# A minibinder against a Devosiaceae VOC domain protein

Our target was a VOC domain-containing protein from Devosiaceae, with this sequence: MYEINHIHLRSSTPRETAEWYVKAFGFELVRDWVRPFGDRFVRCRSAGGLMVNISGPRTGEVLAPATTDTYLGLEHFGITVDKLEPEIARLQELGARLVSEPTAADTGIRICFLIVPGDVRIELMEVIDA

We began with this 83-residue minibinder: SKEQREILATAAKYIELAKDPGNKEEIRKIFEGLTKKQRALVTVELAKQAQASNDPELKENIKAALQAAGVVKDEEEYAELHQ

In silico complex, binder last:
């Protein structure tokens, strides 16, 4: 059996990005250090246990800006919430930007998309009991 | 660039020296003589070559060079570089 064991994010301000996820989604900040490459590396654990690494540029590295264009590859990841509308309002107060309105995705499932500080696209998913 | 050529030459020297465990002190002294920026760039270059290669001897020599230089102390720290 194969499991996804972590996600790695790049950020020009890794500590600030990590602190946003702590506030927004209750991530645990596990470690913050500078690696021998010269990059600041912040390791977090999500509330569900998935590890999330956030790292800045290595010595000599230039990180390209994030894009809002459509592209191939990893586009977003999802987070389950209890109720979409209160969470959207709360996350917007924390600096997230709503980029798609709540909509039905399947029976008993509502979704929306945000761009959050650190330039990641996140899908919020509400699962409604029958 | 001139800096890139110097970094590549230094990385190649460390890989060659690392083939003999008797060269650990020489590797460490050369590394300590580098600037902070040069140390980081050489470390980046060595890790890139190890990651790009399928050659187990090259990978082992790079690990040995990084240990001798004092960049990593053990296997766990070496693995951490590749995350």
């Amino acid at each position: 059996m194969y499991e996804i064991n972590h996600i790695h994010l790049r950020s020009s301000t890794p500590r600030e990005t990590a602190e946003w996820y702590v506030k927004a989604f209750g991530f645990e900040l596990v470690r913050d250090w500078v690696r021998p490459f010269g990059d600041r590396f912040v390791r977090c654990r999500s509330a569900g246990g998935l590890m999330v690494n956030i790292s800045g540029p290595r010595t000599g590295e230039v990180l390209a800006p994030a894009t809002t264009d459509t592209y191939l590859g990893l586009e977003h990841f999802g987070i389950t919430v209890d109720k979409l509308e209160p969470e959207i309002a709360r996350l917007q107060e924390l600096g997230a930007r709503l980029v798609s309105e709540p909509t039905a995705a399947d029976t008993g499932i509502r979704i929306c998309f945000l761009i959050v500080p650190g330039d990641v696209r996140i899908e919020l998913m509400e699962v409604i009991d029958a | 660039s001139k800096e890139q050529r110097e970094i590549l030459a230094t990385a190649a020297k460390y890989i060659e020296l690392a083939k003999d465990p008797g060269n650990k002190e020489e590797i460490r002294k050369i590394f300590e003589g580098l600037t902070k920026k040069q140390r980081a760039l050489v470390t980046v270059e060595l890790a890139k070559q190890a990651q790009a290669s399928n050659d187990p001897e090259l990978k082992e020599n790079i690990k040995a060079a990084l240990q001798a230089a004092g960049v990593v102390k053990d296997e766990e720290e070496y693995a951490e570089l590749h995350q």

The site had two parts. The target's loops offered P36 and F37, both suited to nonpolar partners, along with R58 and T59. Its strands contributed H8, G38, the aromatic W33 and F41, and the positively charged R31, R35 and R43.

On the binder, helix 3 faced the loops: A40 and L41 lay against target T59, while T43, V44 and A47 gathered around target F37. Binder T43 and V71 touched target P36. Near the binder's C-terminus, E80, L81 and Q83 made backbone hydrogen bonds with target R35.

Every structure and binding effect here is a computed estimate that experiments would still have to confirm. Each variant was built on, and compared with, the best design up to that point, which we'll call the working design.

## Helix 3 and the C-terminal end

Predicted affinity for the T43R+A47G+Q83R variant went down. The complex could not be modelled reliably, so we can reason only from the old contacts. Binder Q83 had hydrogen-bonded to target R43, and an arginine there may have been repelled. Arginine at 43 may also have crowded the target's P36 and F37, while glycine at 47 removed a methyl group that had touched F37.

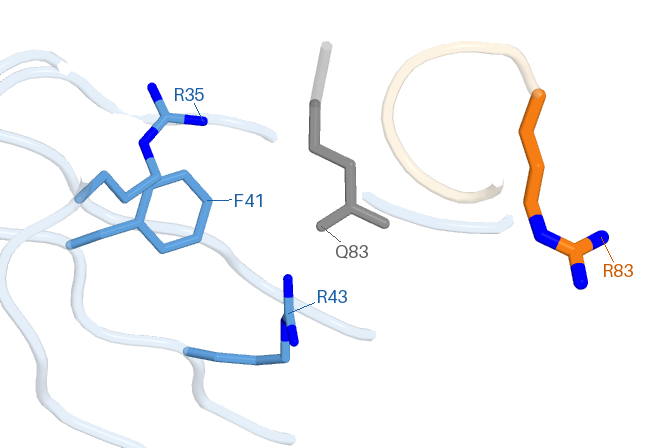
Binder Q83R, laid onto the earlier pose, with the old side chain in gray, the new one in orange, and target R35, F41 and R43 in blue. Each close-up shows one of several predicted models, with close polar atoms joined by dashes; the description keeps to bonds found in a majority of the models.

For A40Q+E80M+Q83S, computed affinity fell relative to the working design. Binder E80 had formed salt bridges with target R31 and R43, which uncharged methionine cannot do, and serine has less reach than the glutamine it replaced. With no dependable pose, neither idea could be separated from the effect of enlarging residue 40 beside target T59.

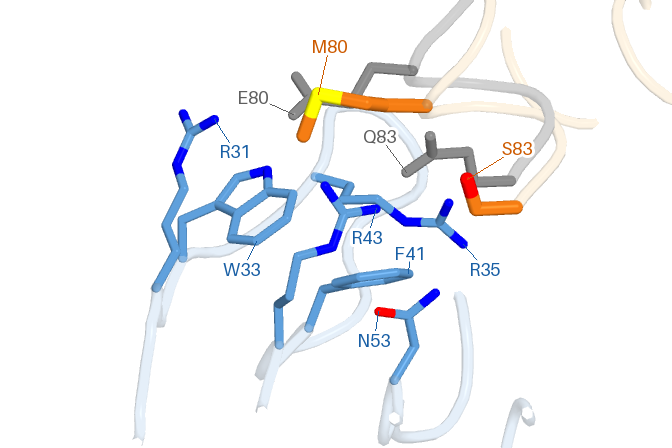
Binder Q83S and E80M with target R31, W33, R35, F41 and R43.

Modelled engagement of the target by V71S+L81Y waned, and its placement was uncertain. Both original residues had touched target P36, and L81 had also met target F37. Perhaps hydroxyl-bearing replacements suited those nonpolar rings poorly.

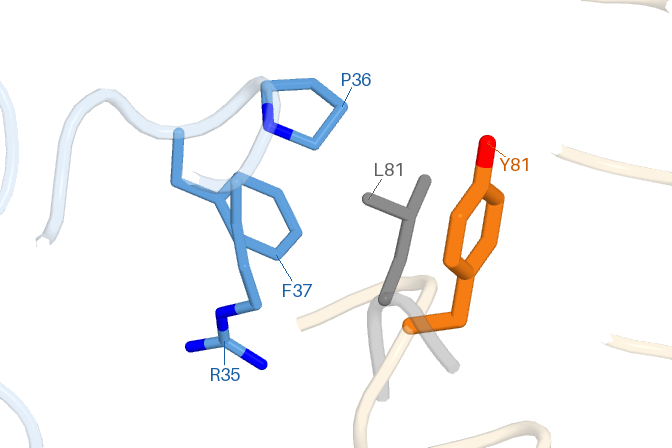
Binder L81Y with target R35, P36 and F37.

Under A47P+L81F, interaction with the target was predicted to be disfavoured. Both positions had bordered target F37, but no trustworthy new contacts emerged. Proline lacks the backbone NH that a helix uses for hydrogen bonding, so it may have distorted helix 3, and a rigid ring may have fitted leucine's space badly.

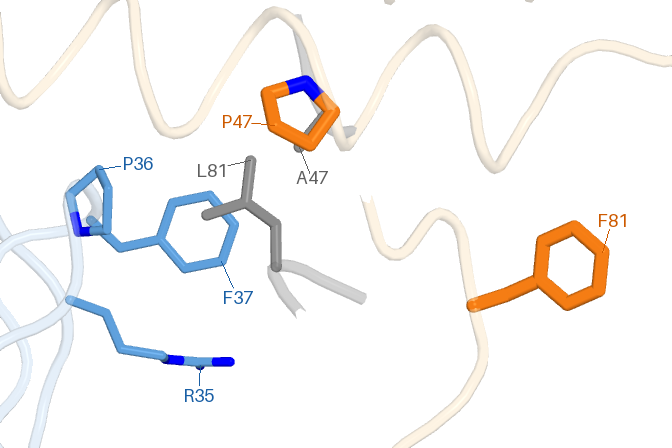
Binder L81F and A47P, laid onto the earlier pose, with target R35, P36 and F37.

Expected affinity for A40S+E80M+Q83M went down, again without a settled pose. Serine added polarity beside target T59, while the methionines removed the charge and the amide that had engaged the target's arginines. Losing those polar partners was a plausible cause. The starting sequence remained our working design.

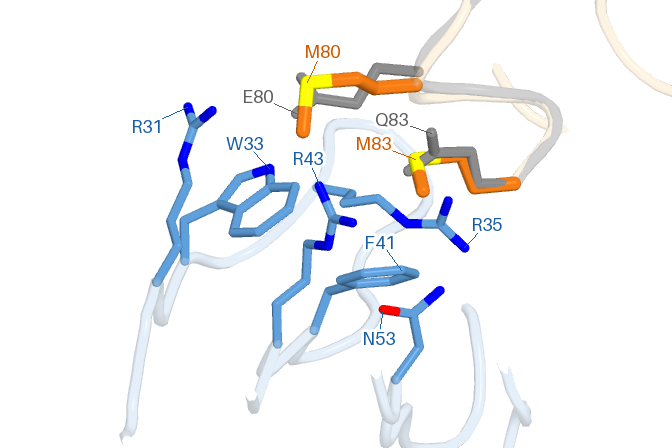
Binder Q83M and E80M with target R31, W33, R35, F41 and R43.

For V44I+Q83W, predicted affinity rose sharply, and both mutations entered the working design. Binder residue 83 gave up its hydrogen bonds to target R35 and R43 and instead lay against W33, F41 and R43. A broad indole ring suits aromatic neighbours and the flat, charged end of an arginine. Binder I44 kept valine's contact with target F37 while adding a carbon, and binder T43 lost touch with target P36. The tryptophan looked the likelier source of the gain, though it was not tested alone.

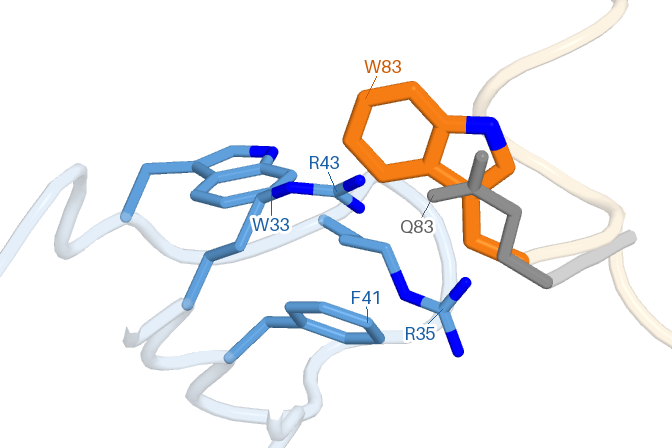
Binder Q83W with target W33, R35, F41 and R43.

## Around the target's P36 and T59

Computed engagement by L41F+V71I+L81V waned greatly. All three positions stayed hydrophobic, so shape may have been the issue: the residues facing target T59 and P36 grew, while residue 81, which had reached P36 and F37, shortened. The pose was too uncertain to confirm this.

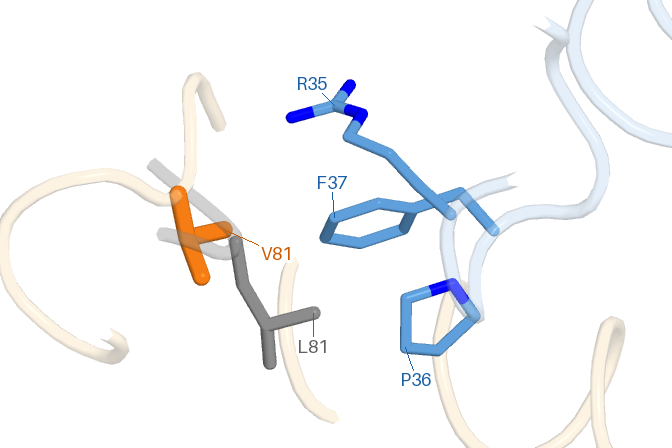
Binder L81V with target R35, P36 and F37.

Under T43A+V71I+L81W, the modelled interaction was strongly disfavoured, with no clear arrangement to inspect. Alanine trimmed a side chain that had touched target F37, and tryptophan may have been too bulky for leucine's place beside P36 and F37.

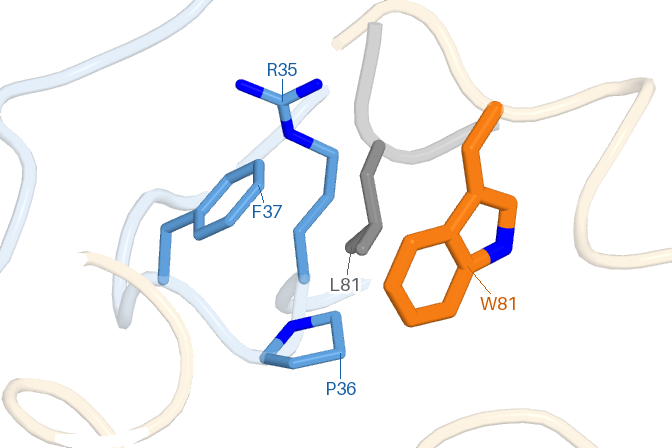
Binder L81W with target R35, P36 and F37.

Predicted affinity for Y14L+K37T+A40H went up, and all three mutations were carried forward. Binder A40 had touched only target T59. Histidine kept that contact, reached F37 and G38, and hydrogen-bonded to T59, as befits a flat ring with polar nitrogens. Binder T43 also regained target P36. Before and after, binder residue 14 had no stable contact and residue 37 merely grazed T59, so the contacts pointed to H40 without proving it responsible.

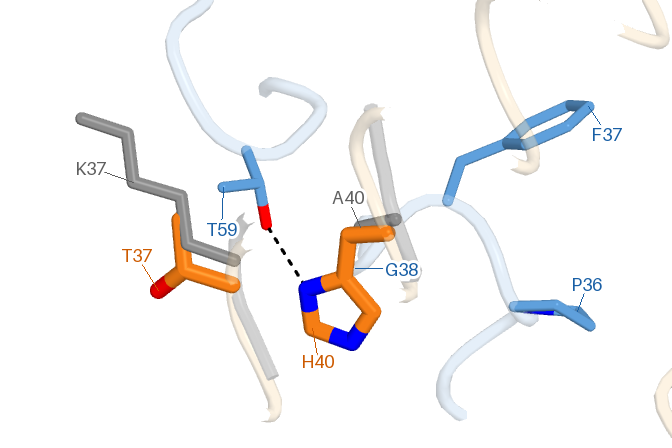
Binder A40H and K37T with target P36, F37, G38 and T59.

## Helices 3 and 5 along the target's R35 to G38

For I44T+E80Q+L81F, expected affinity fell steeply against the new working design. Binder E80 still held a salt bridge to target R31, and glutamine kept roughly its shape while removing the charge. Threonine put a hydroxyl where isoleucine had met target F37, and residue 81 again became aromatic. Without a reliable structure, any of these could have mattered.

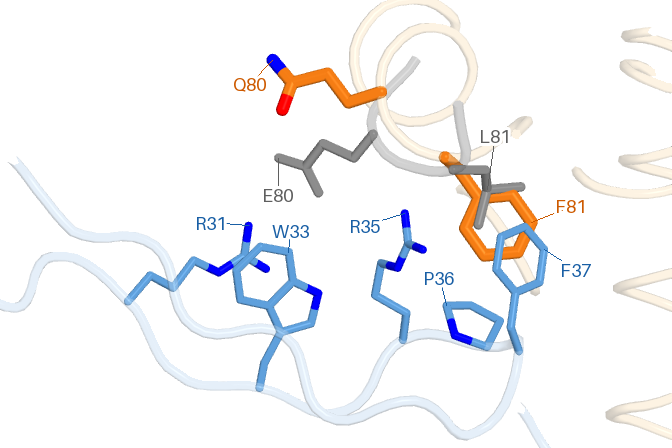
Binder L81F and E80Q, laid onto the earlier pose, with target R31, W33, R35, P36 and F37.

Predicted engagement by T37G+H40Y+L81Y weakened greatly, and the new contacts could not be established. Tyrosine may have been too long to reproduce histidine's hydrogen bond to target T59, and glycine may have loosened helix 3. Remember, though, that L81Y had already appeared in a losing variant.

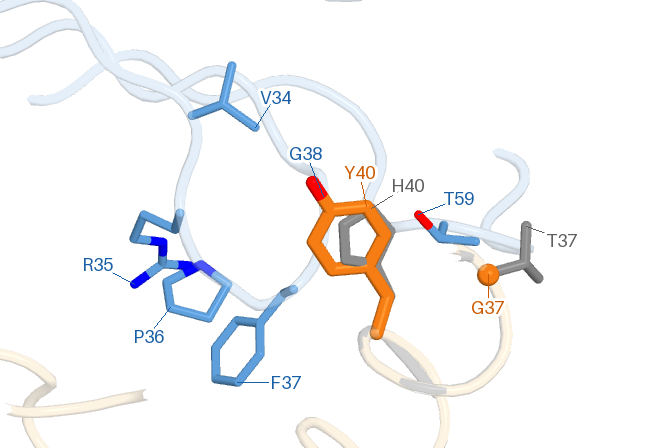
Binder H40Y and T37G, laid onto the earlier pose, with target residues including P36, F37, G38 and T59.

Under H40A+I44L+W83Q, the computed interaction was heavily disfavoured, and here we could see what went missing. Back as glutamine, binder residue 83 hydrogen-bonded to target R43 but left W33 and F41. Back as alanine, residue 40 still touched target F37 and T59 but lost G38 and the hydrogen bond. Binder L44 stayed on F37, while T43 slipped off P36. This supported the value of the two rings, although their effects remained entangled.

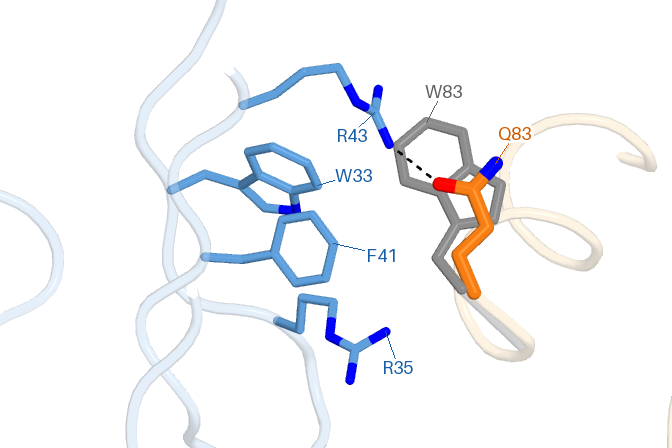
Binder W83Q with target W33, R35, F41 and R43.

Modelled affinity for E80I+L81Y went far down. Binder I80 lost the salt bridge to target R31 and only brushed R43, Y81 kept target P36 but lost F37, and neither retained its backbone hydrogen bond to R35. Notice that binder W83, itself unchanged, came away from target W33 and F41. Residues 80 and 81 therefore seemed to help position the tryptophan.

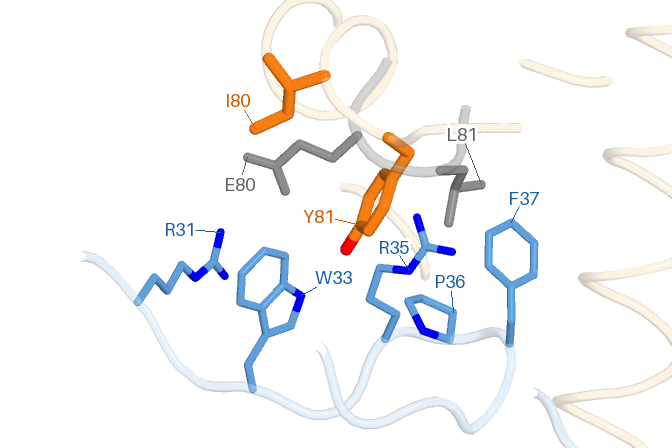
Binder L81Y and E80I with target R31, W33, R35, P36 and F37.

## The side chains around target F37

For L41M+I44A+L81A, predicted affinity fell a long way. The alanines cut back two side chains that had covered target F37, and a more flexible methionine replaced the leucine beside target T59. Lost hydrophobic contact was a reasonable guess, though no firm pose backed it up.

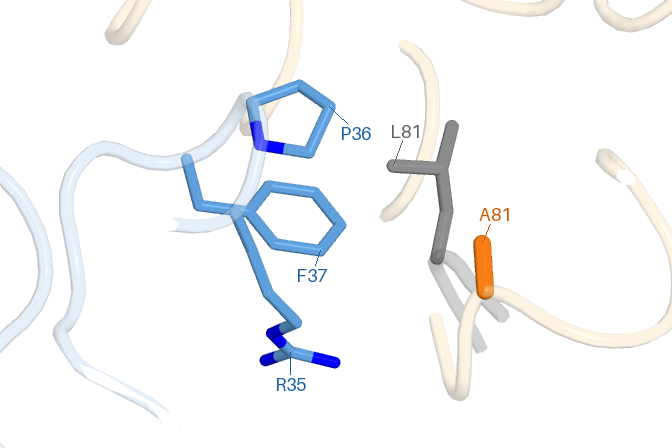
Binder L81A with target R35, P36 and F37.

Computed engagement by H40E+I44Q+L81I persisted about unchanged, so the mutations were not kept. Binder E40 reproduced histidine's contacts, including the hydrogen bond to target T59, and I81 reproduced leucine's. Binder Q44 stayed against target F37 and added hydrogen bonds to the backbone of F37 and T59. Why no gain? Those bonds may only have repaid the cost of taking polar groups out of water, or the mutations may have offset one another.

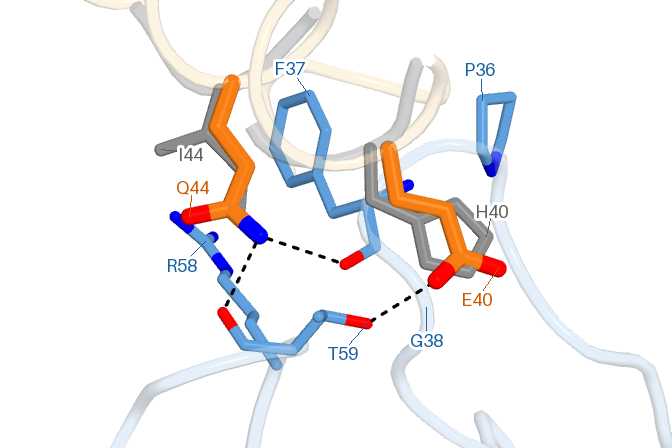
Binder H40E and I44Q with target P36, F37, G38, R58 and T59.

Under K36Q+A47F+V72I, interaction was predicted to be favoured, and this became the working design. Binder residues 36 and 72 had no lasting target contact before or after. Residue 47 still met target F37, but now offered an aromatic ring in place of a methyl group. Fuller coverage of F37 was a plausible explanation, although the other mutations might have helped indirectly.

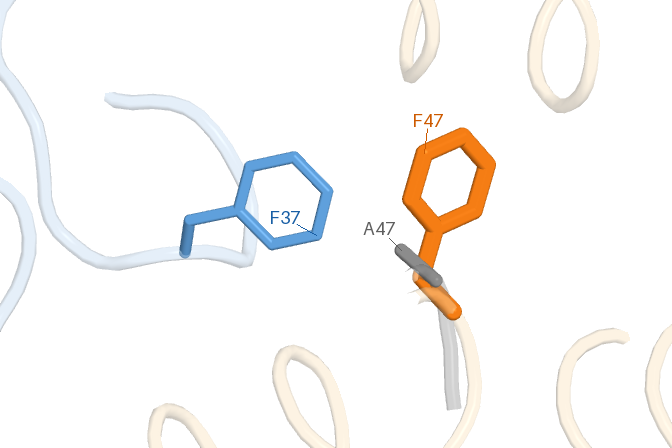
Binder A47F with target F37.

Expected affinity for I44N+E80Q+L81I dropped sharply. Binder N44 kept target F37 and gained a hydrogen bond to R58. However, Q80 lost its hold on target R31 and R35, I81 retained only F37, and W83 parted from W33 and R43. Since L81I had been tolerated in a variant that kept E80, the missing charge was a leading suspect, though I44N could have contributed.

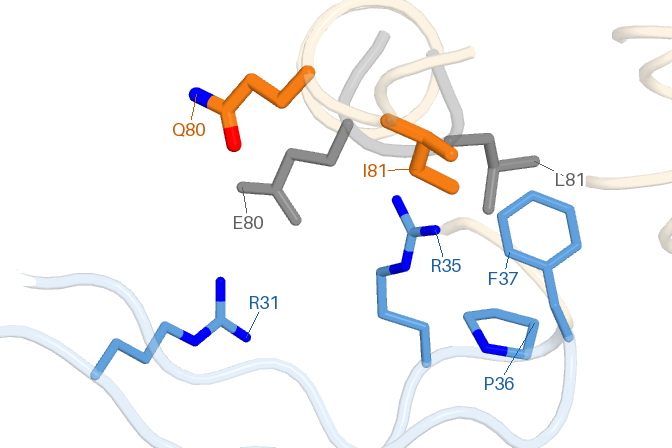
Binder L81I and E80Q with target R31, R35, P36 and F37.

## The interface as a whole

The best design carried Y14L+K36Q+K37T+A40H+V44I+A47F+V72I+Q83W. It had a confidently modelled interface and was predicted to bind far better than the start.

Here is its sequence: SKEQREILATAAKLIELAKDPGNKEEIRKIFEGLTQTQRHLVTIELFKQAQASNDPELKENIKAALQAAGVIKDEEEYAELHW

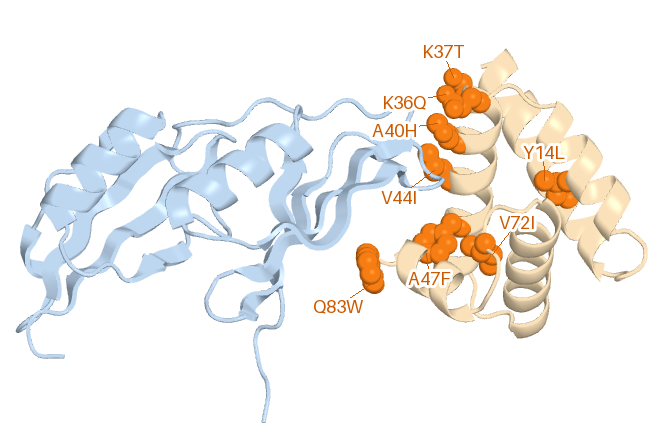
The whole final complex, with the target in pale blue, the binder in pale orange, and side chains that differ from the start as orange spheres.

So what did this target want? Mutations always came in groups, so these preferences are inferences. At the binder's C-terminal end, the predictions favoured glutamate at 80 to pair with target R31, leucine at 81 against P36 and F37, and backbone hydrogen bonds from both to R35. Beside them they favoured tryptophan at 83, spanning target W33, F41 and R43.

On helix 3, they favoured a residue at 40 that could both reach target F37 and G38 and hydrogen-bond to T59, as histidine did and, in one combination, glutamate. Around target F37 they favoured isoleucine at 44, with glutamine tolerated in that same combination, and phenylalanine at 47. Binder L41, T43 and V71 completed the contact with the loops.

The predictions argued against removing the charge at 80, putting glycine or proline at 47, or making 81 aromatic or smaller than leucine. Above all, they favoured covering the target's aromatic side chains while keeping the binder's hold on R31 and R35.